Q: The target is the CysB-like transcriptional regulator from Blautia.

Target sequence: MISLKKDEYKAVLPVDHPLAEKKLLDYEDLNDQSFLLLEHGGKTEVSELLEKNHAHPNIRFTTWEDYAIMSMVERGLGVGVLPDMILRRIPYQIAIRSFRNPYFREIGLVMKDRTKLTPATRKFIEYLTINERLERL

Starting minibinder: GMSPFDELLAKLDAMVADGKLPPDAAEFARRFVPGADARLLDTDENAIYFAVDGEAVVVAYDPELPKIPNVAIYDGPRLDAFMNKRQN

Structure prediction before any mutation:
Amino acid sequence: MISLKKDEYKAVLPVDHPLAEKKLLDYEDLNDQSFLLLEHGGKTEVSELLEKNHAHPNIRFTTWEDYAIMSMVERGLGVGVLPDMILRRIPYQIAIRSFRNPYFREIGLVMKDRTKLTPATRKFIEYLTINERLERL
Amino acid sequence: GMSPFDELLAKLDAMVADGKLPPDAAEFARRFVPGADARLLDTDENAIYFAVDGEAVVVAYDPELPKIPNVAIYDGPRLDAFMNKRQN
Repeated sequence: MISLKKDEYKAVLPVDHPLAEKKLLDYEDLNDQSFLLLEHGGKTEVSELLEKNHAHPNIRFTTWEDYAIMSMVERGLGVGVLPDMILRRIPYQIAIRSFRNPYFREIGLVMKDRTKLTPATRKFIEYLTINERLERL
Repeated sequence: GMSPFDELLAKLDAMVADGKLPPDAAEFARRFVPGADARLLDTDENAIYFAVDGEAVVVAYDPELPKIPNVAIYDGPRLDAFMNKRQN
């Protein structure tokens, strides 16, 4: 992988979530929270973030789509973790919070690995056009 | 008769009862779609497709995480593309 940029992971919360009252979160704040896990066709950076920081959320739903996380958070289904870059200029009413000890991803040529999708998600994409926006992040 | 929302929930509950989707799939719909303009679009063996307020939603069985539903949500242009594909 050739690294072009670092991107900080942020917590995303319903605007009225008790954790949104904090200015900074610790990873243990995620423990037992209903959690929306972002996957890109298998083991992901968010899964590694949780493991390395000893966070133990209650994973209730998975998705491969960044905006699905935001939509679900806006409707109060849980909390999530997303890279800061995709949280710019969003139309969702959600709270975004930094972790006290930031966790970063490297942005570069490895983004092609997003081709690993669940069978159902892959089938749905066959009916819809994949947004090339992911290639421009 | 049943509303489009009631038809969606009935179908989703039936799929959960048949083991085609995880139990949390039904909870997702009940929490995500309350009073919304929602209707069933299609189903597959382990997936249900529905519209909510002009967006398309897919709730599916995830073989990597068999007790956890996988969810995809797409905007209106993607919903239109889905509807056009069903004509093929």

A: All structures and binding effects here are computed predictions, not measurements.

Q: What happens with D24N and I68T in the binder?

A: Asp24 forms a salt bridge with target Arg60, and Ile68, in a loop, rests against target Ile59 and Phe61. Predicted affinity falls sharply, and no reliable binding pose emerges. Losing the charge pair may contribute, but the two effects cannot be separated here.

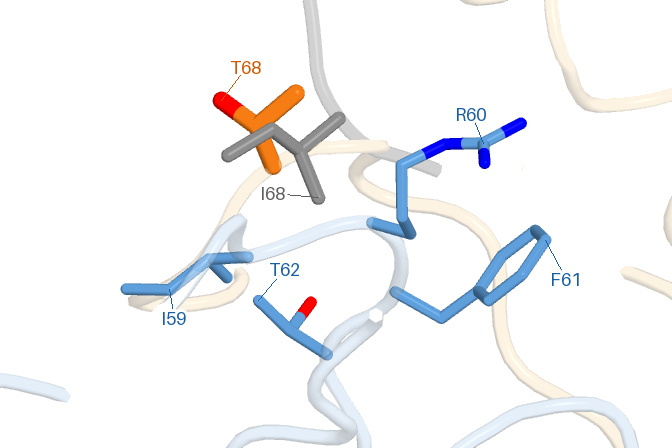
I68T overlaid on the baseline pose, with the old side chain gray, the new one orange, and target Ile59, Arg60, Phe61 and Thr62 blue. Throughout, dashed lines are the polar contacts of just the one model drawn; a bond that most other predictions lack is treated as absent in the text.

Q: How about V71R with K85R?

A: Val71 lies on a strand that pairs with target Thr62, its side chain against target Phe61 and Met72. Lys85 has no steady contact. The pair is computed to be highly unfavorable, leaving the pose uncertain. A long, charged arginine probably suits that hydrophobic patch poorly.

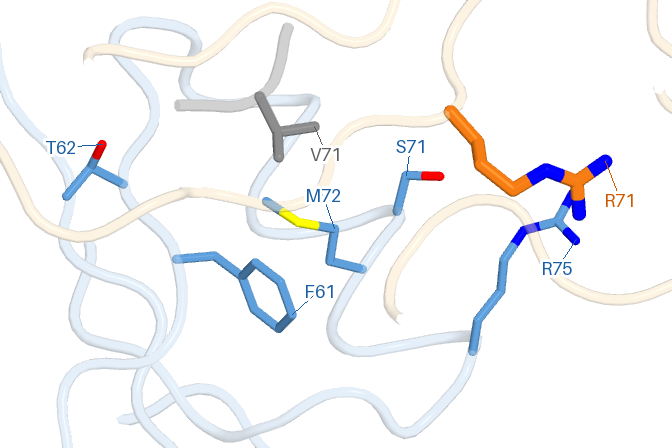
V71R overlaid on the baseline pose near target Phe61, Thr62 and Met72.

Q: And D44N with K85E?

A: Neither Asp44, on a strand, nor Lys85, on a helix, consistently touches the target. Predicted affinity is lower. The design has no dependable pose, and the contacts do not explain why.

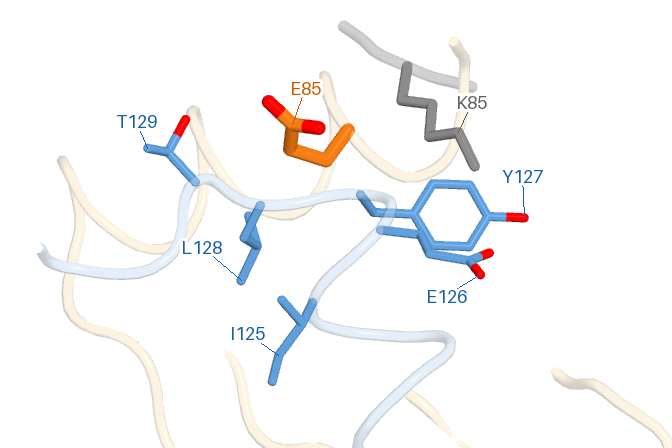
K85E overlaid on the baseline pose, with target Ile125 through Thr129.

Q: What does F28Y do alone?

A: Phe28, on the binder's second helix, nestles among target Phe61, Met72 and Leu77. The modelled interaction gets much weaker, with no convincing pose. Tyrosine adds only a hydroxyl, which suggests that this nonpolar site lacks either room or a hydrogen-bond partner for it.

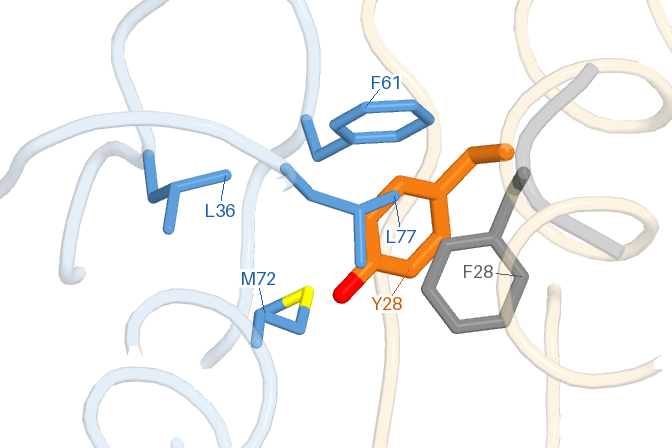
F28Y overlaid on the baseline pose among target Phe61, Met72 and Leu77.

Q: What about N70D and R78K?

A: Asn70, on the pairing strand, hydrogen-bonds to target Thr62, while Arg78, on the third helix, forms a salt bridge with target Glu65. Predicted affinity is far lower, and the pose is unresolved. Aspartate cannot donate hydrogen bonds as asparagine does, and lysine has less reach than arginine; either could matter.

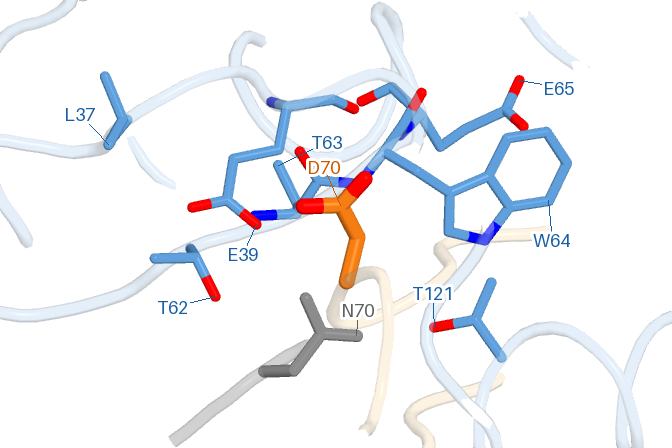
N70D overlaid on the baseline pose near target Glu39, Thr62 and Glu65.

Q: Suppose the design has P69F and N70E?

A: Pro69 touches target Phe61 and shares a backbone hydrogen bond with target Thr62, also Asn70's partner. This combination is computed to be very unfavorable and yields no trustworthy pose. Replacing proline may loosen the loop entering the strand, while glutamate again removes a side-chain donor.

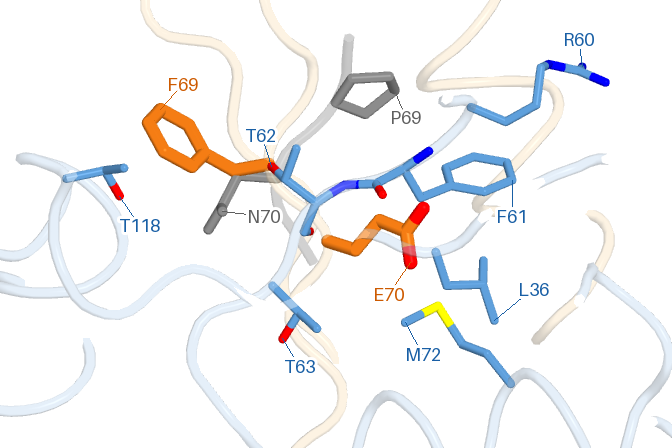
P69F and N70E overlaid on the baseline pose beside target Phe61, Thr62 and Thr63.

Q: How do E27R and P63L fare?

A: Glu27, on the second helix, pairs with the charge of target Arg60; Pro63, in a loop, makes no lasting contact. Predicted affinity falls, and the binder's placement is uncertain. Repulsion between the arginines is plausible, though the loop substitution may also contribute.

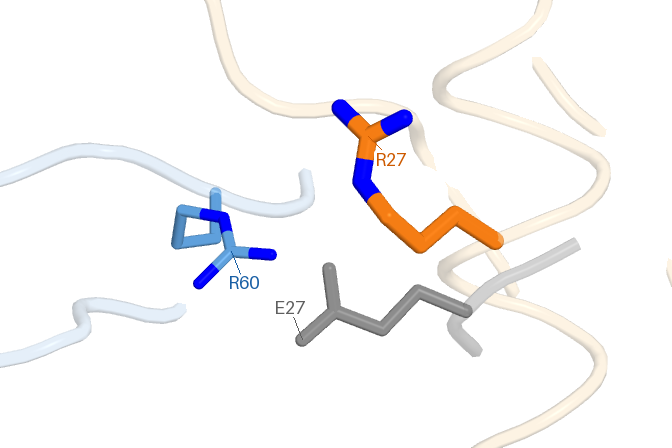
E27R overlaid on the baseline pose beside target Arg60.

Q: What comes of V58R with L65R?

A: Val58, on a strand, has no steady contact, and Leu65, in a loop, only grazes target Thr62. Predicted affinity rises greatly, so this design replaces the starting sequence as the baseline. Arg65 lies against target Glu39 and forms a salt bridge with it. The pose shifts, and binder Asn70 loses its bond to the target's Thr62 backbone. The new charge pair is the likeliest explanation, although Arg58, still without a steady contact, could act indirectly.

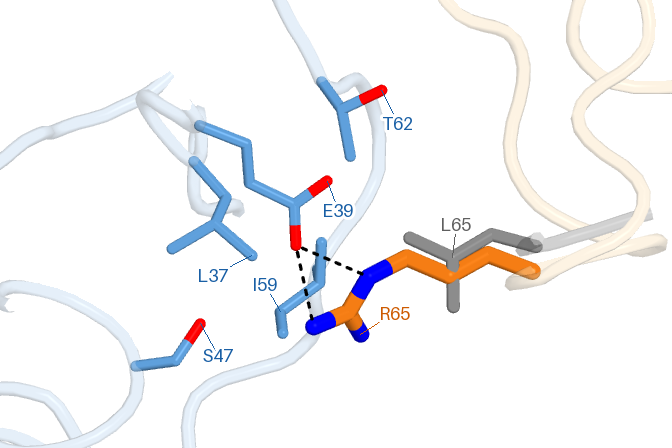
L65R with target Leu37, Glu39 and Thr62.

Q: On that baseline, what does F32L do?

A: Phe32, on the second helix, presses against target Met72, Arg75 and Leu77, and its backbone bonds to that arginine. The modelled interaction gets far weaker. Leu32 merely brushes Arg75, although binder Asn70 regains its lost bond. Leucine seems unable to cover the surface that the aromatic ring spans.

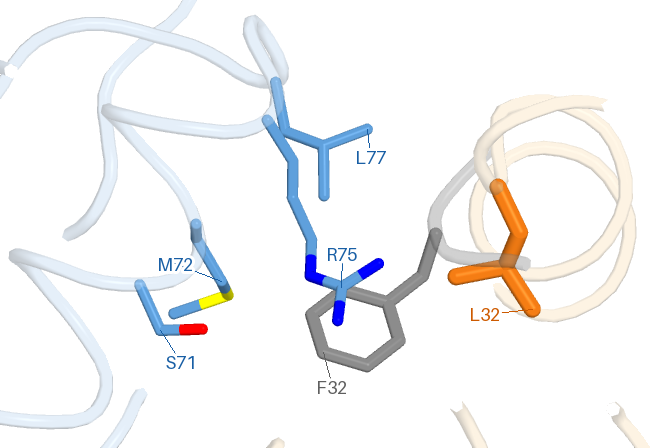
F32L with target Met72, Arg75 and Leu77.

Q: What if I68T is paired with D75H?

A: Ile68 contacts target Ile59 and Phe61, while Asp75, in a loop, has no regular partner. Predicted affinity is higher, and both substitutions join the baseline. Thr68 keeps those contacts, touches target Arg60 and hydrogen-bonds to the backbone of target Ile59. His75 has no steady contact here, and binder Arg78 leaves target Tyr67.

Threonine's added bond probably helps, though its effect is not isolated. Its acceptance here also suggests that D24N drives the loss in the first design, albeit on a different baseline.

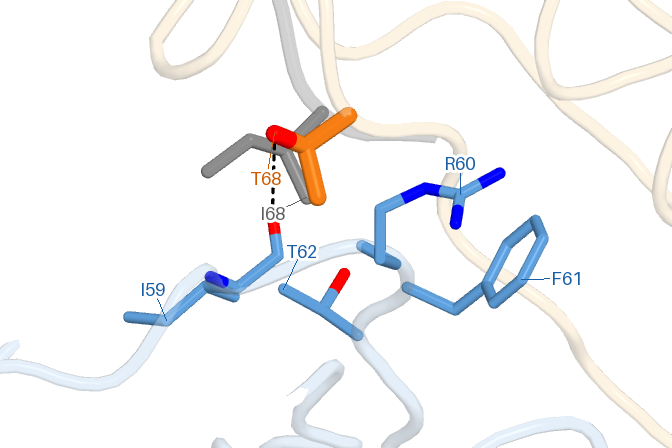
I68T with target Ile59, Arg60 and Phe61.

Q: And A36R?

A: Ala36 sits in a loop without consistently reaching the target. The substitution is computed to be favorable and is carried forward. Arg36 lies against target Arg75 despite their like charges, and the backbone of binder Pro34 gains a hydrogen bond to the same residue. Arginines can stack, so packing and the extra bond may outweigh the repulsion.

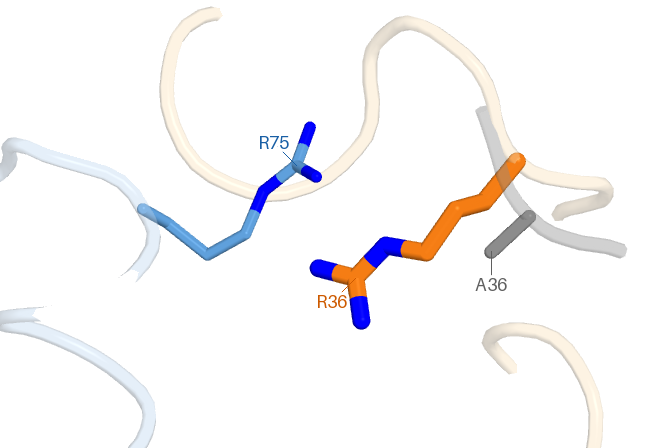
A36R beside target Arg75.

Q: With Arg36 present, how does F32L fare?

A: Phe32 still contacts target Met72, Arg75 and Leu77 in the baseline. Predicted affinity falls steeply, this time without a reliable pose. The ring appears important in both backgrounds.

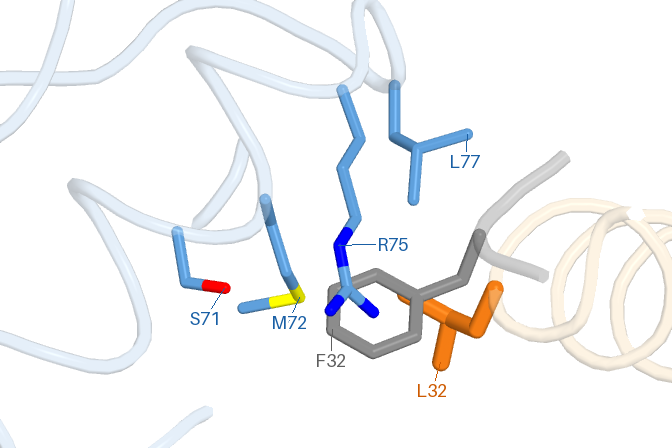
F32L with target Ser71, Met72, Arg75 and Leu77.

Q: What about R65N together with V71P?

A: Arg65 supplies the salt bridge to target Glu39. Val71 touches target Phe61 and Met72, and its backbone bonds to target Thr62 and Thr63. Predicted affinity is much lower, with no settled pose. Asparagine lacks the charge, and proline lacks the backbone NH used in strand pairing, so both could be costly.

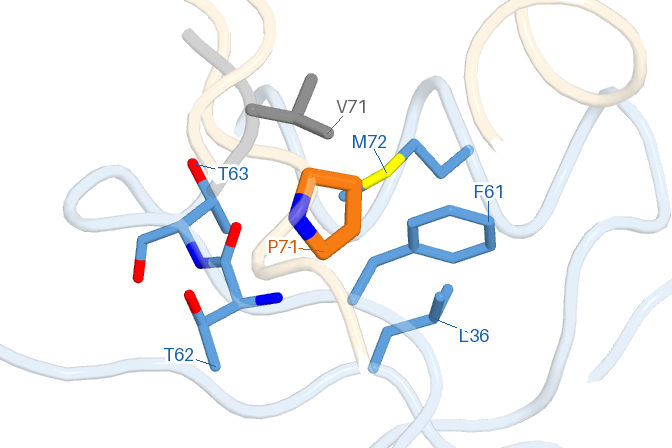
V71P overlaid on the baseline pose near target Phe61, Thr62, Thr63 and Met72.

Q: How does I73Q compare?

A: Ile73, on the pairing strand, rests on target Ala68 and bonds through its backbone to target Tyr67. The modelled interaction gets weaker. Gln73 still touches Ala68 and gains a hydrogen bond to target Ser71, but the Tyr67 bond disappears, and binder Val71 loses contact with target Phe61. The new polar bond apparently does not repay the disturbed fit.

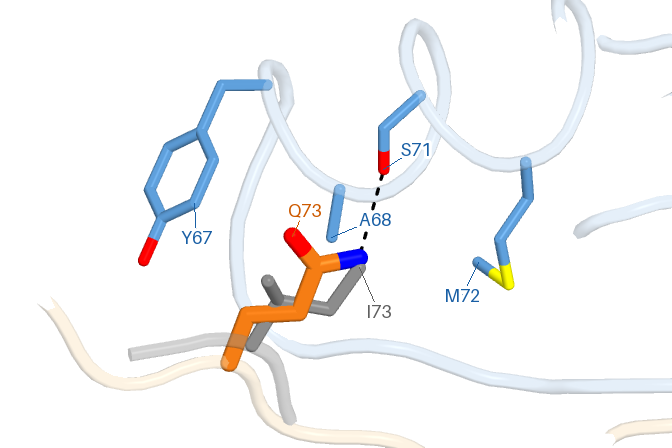
I73Q with target Tyr67, Ala68 and Ser71.

Q: What happens with F28I?

A: Phe28 spans target Phe61, Met72 and Leu77. This substitution is computed to be strongly unfavorable. Ile28 no longer reaches Met72, and binder Pro34 and Arg36 lose their bond and packing with target Arg75. Binder Glu27 now touches target Leu77, and binder Asp62 is no longer near target Glu39. The shorter, branched side chain probably underfills the site and unsettles neighboring contacts.

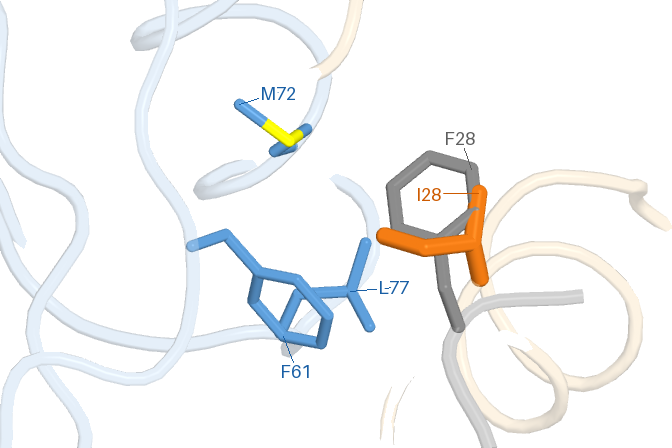
F28I among target Phe61, Met72 and Leu77.

Q: And D24Y?

A: Asp24, on the second helix, lies against target Arg60 and Phe61 and forms a salt bridge with the arginine. Predicted affinity falls. Tyr24 keeps the packing but loses the bridge, while binder Glu27 picks one up with Arg60. That may only partly compensate for the missing charge.

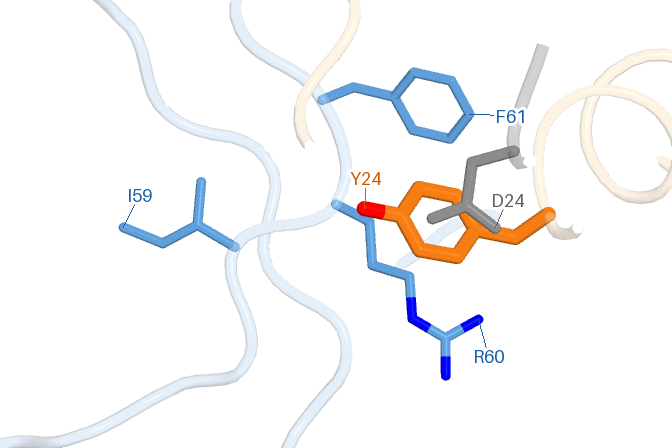
D24Y with target Ile59, Arg60 and Phe61.

Q: Which design is best overall?

A: The one carrying A36R, V58R, L65R, I68T and D75H. Its predicted affinity is far higher than the starting design's, and its interface is modelled with confidence.

Its sequence: GMSPFDELLAKLDAMVADGKLPPDAAEFARRFVPGRDARLLDTDENAIYFAVDGEAVRVAYDPERPKTPNVAIYHGPRLDAFMNKRQN

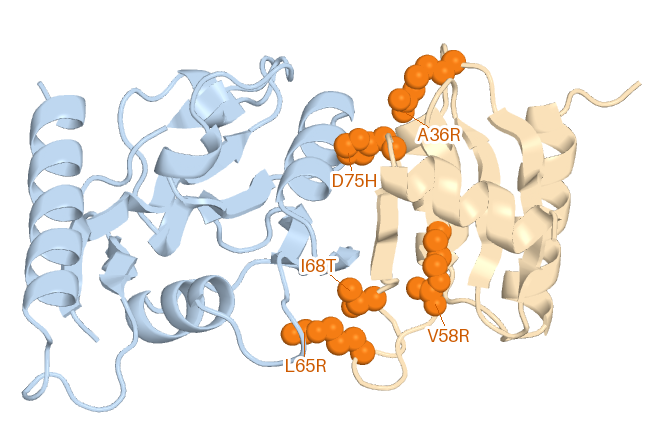
The whole final complex, with the target pale blue, the binder pale orange and side chains that differ from the start as orange spheres.

Q: What does this target want from a binder?

A: The predictions favor phenylalanines at binder positions 28 and 32, covering the hydrophobic patch of target Phe61, Met72 and Leu77. Alongside, they favor a strand paired with target Thr62, with Pro69 leading in, Asn70 hydrogen-bonding, and nonpolar Val71 and Ile73 providing packing.

Around that core, they favor binder Asp24 facing target Arg60, binder Arg65 facing target Glu39, binder Thr68 bonding to the target's Ile59 backbone, and binder Arg36 against target Arg75. Evidence for positions 65 and 68 to 71 is less direct, since it comes from paired substitutions.

The predictions argue against shrinking either phenylalanine, adding a hydroxyl at 28 or placing glutamine at 73. They also caution against removing the acid at 24, introducing one at 70, or putting arginine or proline at 71.